Engineer: What is the target?

Analyst: It is a phage tail protein from Deinococcus, possibly just one domain of it.

Engineer: Here is its sequence: MTGANTNRKDPLVAAYFSVEFDGKVVGAFRECTGLGSESQVVEYRATDKNGKAVLIREPANMKYNDIVLKRGITNDMDMWQWRKEVEEGQIDKARRSGTITLHNQKGDPIARWTFRNAWPSKLNGPTYDAKSNEVAVEELTITHEGYERVQ

And here is the starting design, a 64-residue minibinder: SKKENIKEQLKVAILIFKLSVLRLIEALKEPKKSEEILKQIEREKETIKISKRKIKKLIKKLNQ

Computed backbone of the complex, before any changes:
Amino acid sequence: MTGANTNRKDPLVAAYFSVEFDGKVVGAFRECTGLGSESQVVEYRATDKNGKAVLIREPANMKYNDIVLKRGITNDMDMWQWRKEVEEGQIDKARRSGTITLHNQKGDPIARWTFRNAWPSKLNGPTYDAKSNEVAVEELTITHEGYERVQ
Amino acid sequence: SKKENIKEQLKVAILIFKLSVLRLIEALKEPKKSEEILKQIEREKETIKISKRKIKKLIKKLNQ
């Protein structure tokens, strides 16, 4: 998948992501994107001390990508209730801190990120049995105000 | 506490088991089994085995 995965005998392809809010596990997912950041770059022309033209590149703003979790399952209604707060316009009340943990195939945590002031900007789940406690989730998109890798 | 940590690990292991069962069923329903689907089937079967062992181990720890 990525170019960083070379010649390893034990690839991390069987990894799973668990999601926690307020110390409570609320779901597990196969895919997660958006755990990166990038600075936008501005370019402008300037003149150095010797009168020579130079091109200057500087970071403009930090941009946080939404965290997108896909192909998952929840263990109760907490995730849907969280989304309902947003649909009712209560975004400030919906903001939470949370943790995403990457697990290897053995279930051991191998990476962990915290995020803050997060709210669910999208929650899609085909429910082929319309179950109340365990619901397949195709996508959870989390909009947030920052994250940090802590493991 | 140690028991609360084990309970949280158990919740995660159960979710992983259920997710892998769900994804295995979806892969088995595919009418054409590409190499990618066949690899997914084997991956999900392996994860089911491992997660079942982890669940049993964690339940043992809770009963100590």
């Amino acid at each position: 998948m990525t170019g960083a995965n070379t010649n390893r005998k034990d690839p991390l392809v069987a990894a799973y992501f668990s999601v926690e809010f307020d110390g409570k596990v609320v779901g597990a997912f196969r895919e997660c994107t958006g755990l990166g950041s990038e600075s936008q770059v501005v370019e402008y022309r300037a003149t150095d001390k010797n009168g020579k033209a130079v091109l200057i590149r500087e970071p403009a703003n930090m941009k946080y990508n939404d965290i997108v979790l896909k192909r998952g399952i929840t263990n109760d209604m907490d995730m849907w209730q969280w989304r309902k707060e947003v649909e009712e316009g209560q975004i400030d009340k919906a903001r939470r801190s949370g943790t995403i943990t990457l697990h290897n195939q053995k279930g051991d945590p191998i990476a962990r990120w915290t995020f803050r002031n997060a709210w669910p900007s999208k929650l899609n789940g085909p429910t082929y049995d319309a179950k109340s406690n365990e619901v397949a989730v195709e996508e959870l998109t989390i909009t947030h105000e920052g994250y940090e890798r802590v493991q | 506490s140690k028991k609360e940590n084990i309970k949280e690990q158990l919740k995660v292991a159960i979710l992983i088991f259920k997710l892998s069962v769900l994804r295995l069923i979806e892969a088995l329903k595919e009418p054409k089994k590409s190499e990618e689907i066949l690899k997914q089937i084997e991956r999900e079967k392996e994860t089911i085995k491992i997660s079942k062992r982890k669940i049993k181990k964690l339940i043992k720890k809770l009963n100590q």

Where is the site?

Analyst: It covers target strands carrying Y16, V25 to R30, and G72 to T74, with loops that include Q105 to D108 and E134. Two binder helices lie against it. The structures and all effects on binding come from a computer model, and none is measured.

Engineer: What does V12T+I50T do to the starting design?

Analyst: The mutant ranks lower. Binder V12, in helix 1, rests on target S18 and V25, and I50, in helix 2, on target Q105 and K106. Threonine makes both more polar, which may weaken the packing, but the mutant has no reliable pose and the effects cannot be separated.

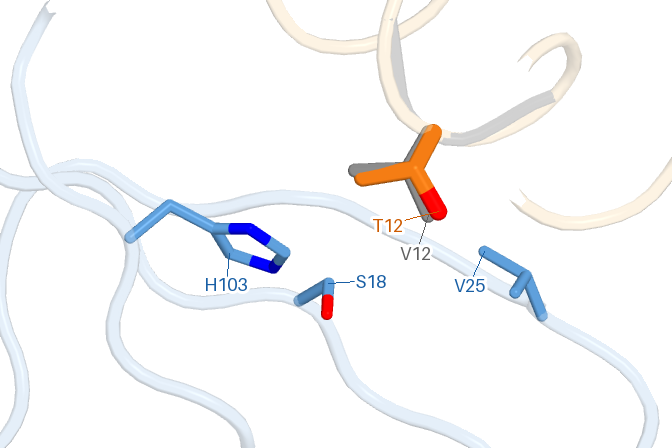
V12T overlaid on the earlier pose near target S18, V25 and H103, with the old side chain gray, the new one orange and target residues blue. The close-ups each come from a single predicted structure, whose polar contacts are dashed; the description keeps to bonds found in a majority of the models.

Engineer: And L19I?

Analyst: It is predicted to impair binding. L19, in helix 1, nestles against target F29, R30, G72 and I73. Isoleucine is just as hydrophobic but branches nearer the backbone, so shape may matter, though the model cannot place this mutant with confidence.

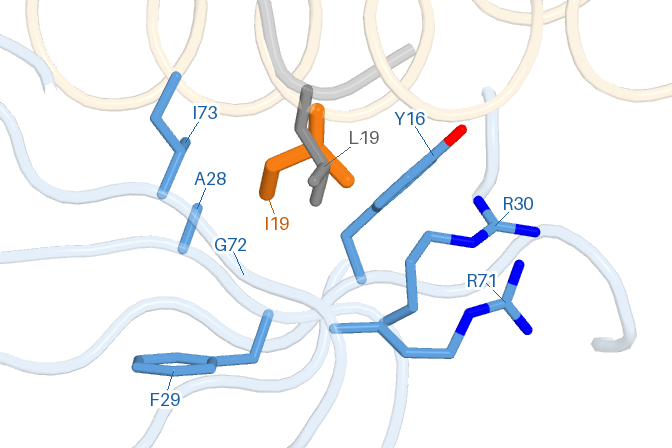
L19I overlaid on the earlier pose near target F29, R30, G72 and I73.

Engineer: How does K18E+T47N fare?

Analyst: It is inferior by the score, with an uncertain pose. K18 lies against target E134, where a glutamate could be repelled, and T47 hydrogen-bonds to target Q105, a geometry asparagine may not reproduce. Either could be responsible.

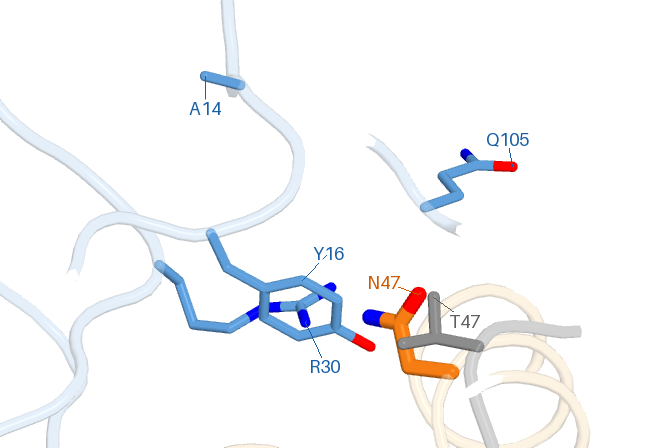
T47N with target Y16, R30 and Q105.

Engineer: What about E8F+V12Y?

Analyst: That is a predicted loss. E8, in helix 1, only grazes target G23 and V25, while V12 already fits against target S18 and V25. Two aromatic rings might crowd this area, but no dependable pose shows it.

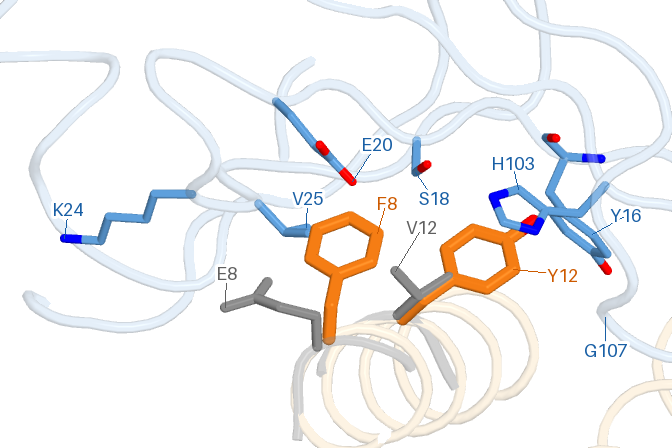
E8F+V12Y overlaid on the earlier pose near target S18, K24 and V25.

Engineer: What happens with L19S?

Analyst: It ranks lower, and its placement is unresolved. Small, polar serine probably leaves bare the target surface around F29 and I73 that leucine covers.

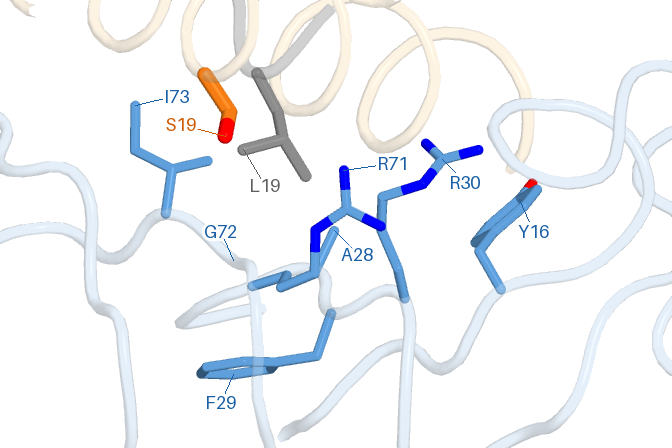
L19S with target F29, R30, G72 and I73.

Engineer: And L19Q?

Analyst: It is predicted to destabilize the complex, again without a trustworthy pose. Glutamine has more reach than serine, but its amide presumably suits that largely nonpolar patch poorly.

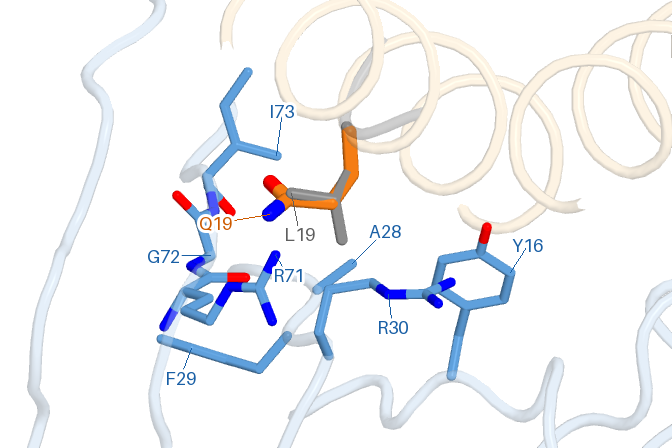
L19Q overlaid on the earlier pose near target F29, G72 and I73.

Engineer: What does E8Q do?

Analyst: It gives a large predicted gain and becomes the current lead. Where glutamate hardly meets the target, glutamine hydrogen-bonds to the backbone of target G23. Its amide can donate a hydrogen bond, which a charged carboxylate cannot, and shedding the charge may also help.

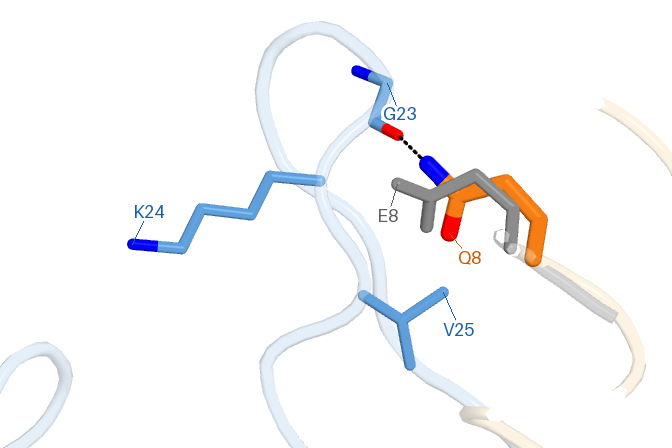
E8Q with target G23, K24 and V25.

Engineer: How does L19I behave in this lead?

Analyst: It ranks far lower. Isoleucine keeps target A28, G72 and I73 but trades F29 for R30. Binder L15 picks up target A28 and I73, while binder L22 loses target A136. The altered branching seems to disturb how helix 1 sits.

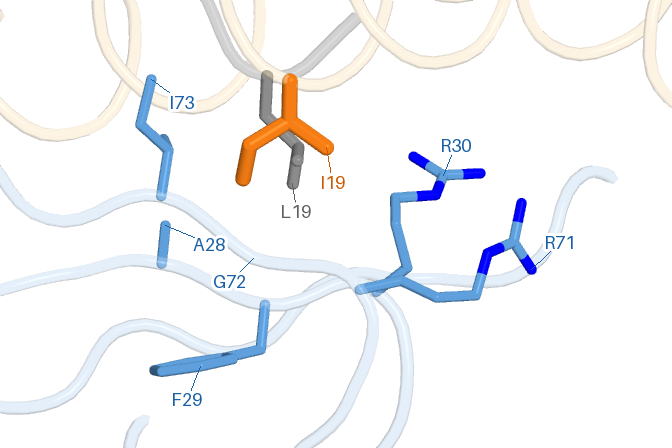
L19I with target A28, F29, R30, G72 and I73.

Engineer: And L19V+E44R?

Analyst: The predicted loss is large, and no clear pose emerges. Valine is shorter than the leucine covering target A28, F29, G72 and I73. In helix 2, E44 forms a salt bridge with target R30, which arginine would likely repel. Both could contribute.

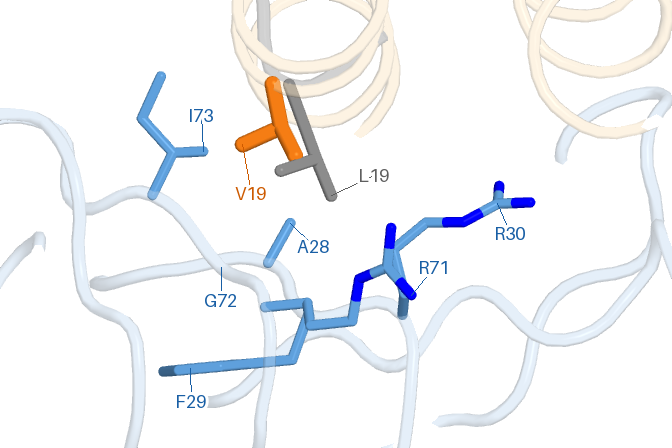
L19V overlaid on the earlier pose near target A28, F29, G72 and I73.

Engineer: What about R23I?

Analyst: It is superior by the score and joins Q8 in the current lead. R23, in helix 1, forms a salt bridge with target E138 but also presses against the like-charged target R71. Isoleucine gives up the bridge and rests on target R30 and R71. Relieving repulsion while covering the arginines' nonpolar stems plausibly outweighs that loss.

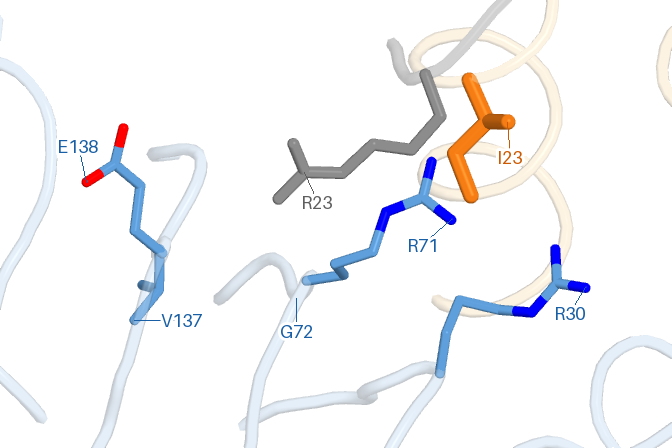
R23I with target R30, R71 and E138.

Engineer: How does E46A+I50P fare?

Analyst: It is predicted to impair binding severely, and the pose is uncertain. E46 only brushes target Q105, while I50 lies on target Q105 and K106. Proline probably disrupts helix 2, although the pair does not isolate it.

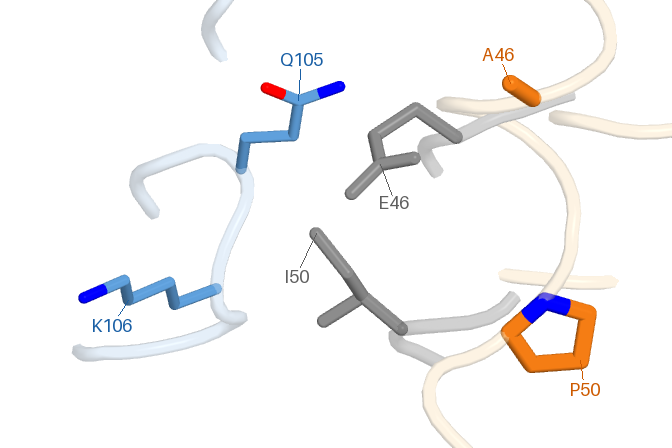
E46A+I50P overlaid on the earlier pose near target Q105 and K106.

Engineer: And K54R?

Analyst: It ranks about level, so the lead stays. K54, in helix 2, hydrogen-bonds to the backbone of target G107, whereas arginine just skims target K106 and G107. Binder E26 gains target V135, but Q8, L15 and K18 lose their contacts with target G23, N75 and E134. The contacts do not explain the even result.

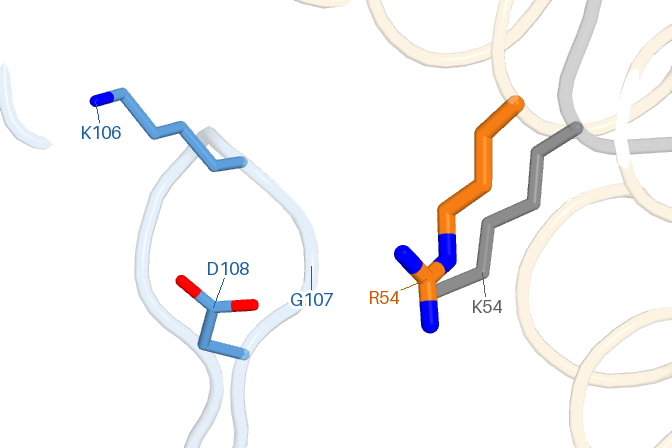
K54R with target K106, G107 and D108.

Engineer: What does L19K do?

Analyst: It ranks far lower, with no reliable placement. Lysine would bring a positive charge onto leucine's nonpolar patch, next to target R30, which is probably costly.

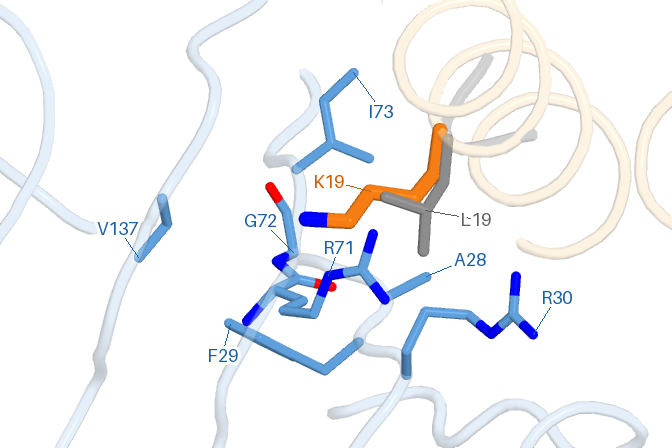
L19K overlaid on the earlier pose near target F29, R30 and I73.

Engineer: What about Q8Y?

Analyst: It is inferior by the score. Tyrosine still leans on target V25 but lacks glutamine's hydrogen bond to the target G23 backbone. Binder L15 also loses target N75, and K18 its packing and salt bridge with target E134. A ring seems a poor replacement for the amide.

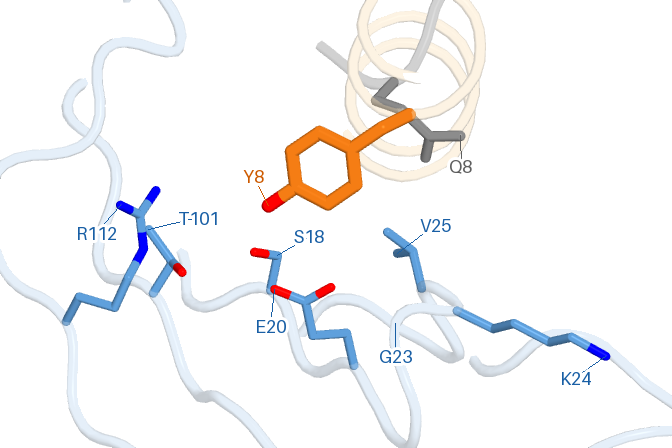
Q8Y with target G23, K24 and V25.

Engineer: And L22R?

Analyst: Predicted binding is essentially unchanged, and the lead stays. L22, in helix 1, scarcely reaches target A136, while arginine settles against it. This position appears peripheral enough to tolerate a charge.

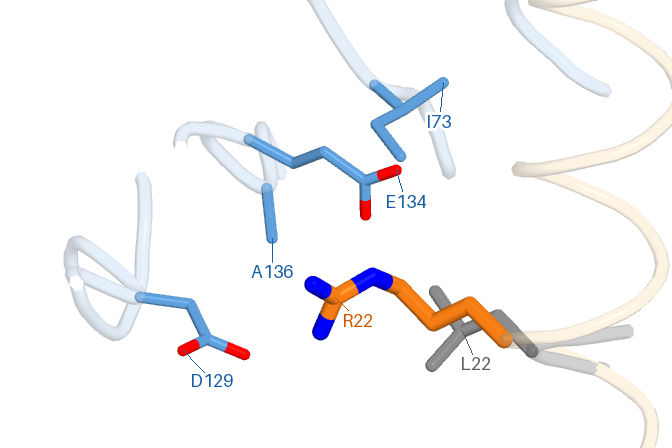
L22R with target I73, E134 and A136.

Engineer: How does R43Y+I50A fare?

Analyst: It is predicted to stabilize the complex and becomes the current lead. In helix 2, Y43 keeps arginine's backbone hydrogen bond with target Q105 and adds packing on target Y16 and Q105. A50 largely withdraws from target Q105 and K106. Binder L22 gains target I73, and Q8 now bonds to the backbone of target V25 instead of G23. The aromatic packing is a plausible cause, but neither substitution is tested alone.

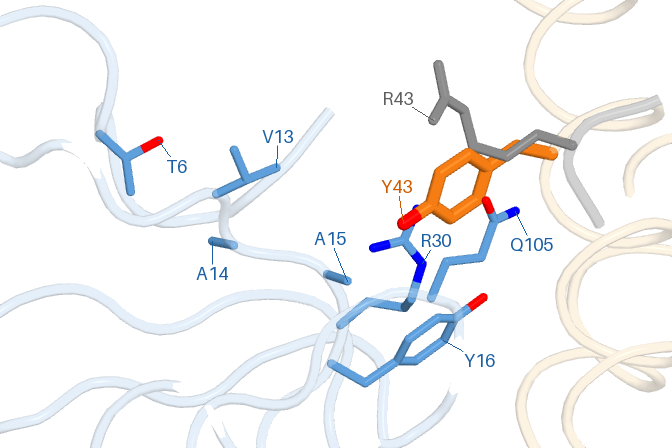
R43Y with target Y16, R30 and Q105.

Engineer: What happens with Q8D+L15K?

Analyst: It is far inferior by the score, with no settled pose. Aspartate is shorter than Q8 and lacks the amide, so it may miss target V25. Lysine puts a charge where L15, in helix 1, lies on target G27 and N75. Their shares of the loss are unknown.

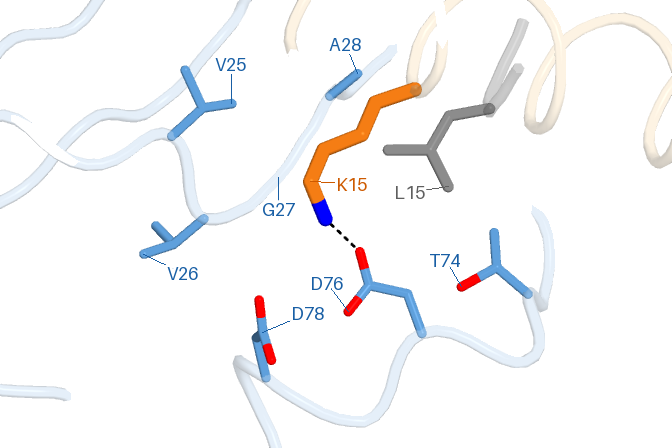
L15K with target V25, G27 and A28.

Engineer: And L22M+Q40S?

Analyst: The ranking barely moves, so neither is kept. Methionine contacts target A136 in place of leucine's I73. Q40, in helix 2, only grazes target R30 and R71, and serine makes no consistent contact. Both positions seem tolerant.

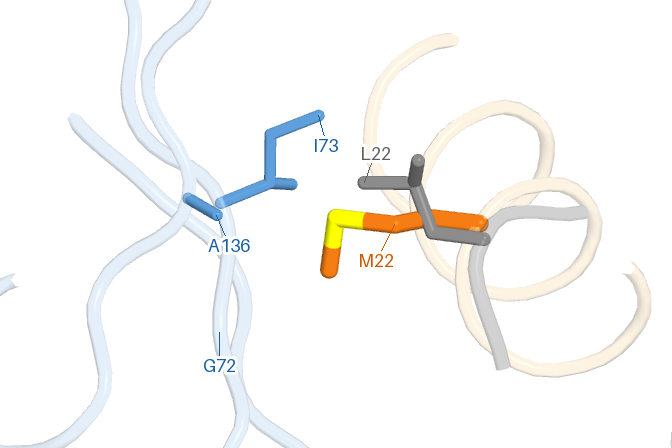
L22M with target G72, I73 and A136.

Engineer: Which design is best overall?

Analyst: The one carrying E8Q+R23I+R43Y+I50A, which ranks far higher than the start and has a confidently predicted interface. Its sequence is: SKKENIKQQLKVAILIFKLSVLILIEALKEPKKSEEILKQIEYEKETIKASKRKIKKLIKKLNQ

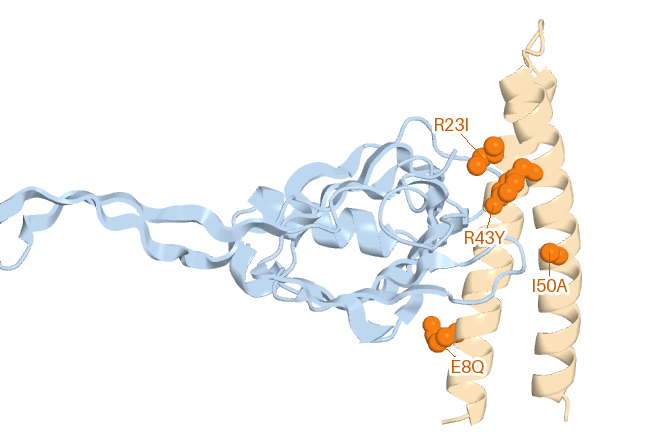
The final complex, with the target pale blue, the binder pale orange and side chains that differ from the start as orange spheres.

Engineer: So what does this target want from a binder?

Analyst: On helix 1, the predictions favor leucine at 19, covering target A28 to R30, G72 and I73. Every replacement tried there ranks lower, even isoleucine. They also favor glutamine at 8 to hydrogen-bond with the target backbone, and a nonpolar residue such as isoleucine at 23, against target R30 and R71. V12, L15 and I16 add hydrophobic packing, S20 bonds to target Y16, and K18 pairs with target E134.

On helix 2, they favor tyrosine at 43, against target Y16 and Q105, together with alanine at 50. E44 pairs with target R30, T47 bonds to target Y16 and Q105, and K54 pairs with target D108. Positions 22, 40 and 54 appear to allow some variation.

The predictions argue against polar, charged or beta-branched residues at 19, an acid or aromatic ring at 8, and arginine at 23. Less certainly, since these come only from paired substitutions, they disfavor threonine or tyrosine at 12, lysine at 15, charge reversals at 18 and 44, and proline within helix 2.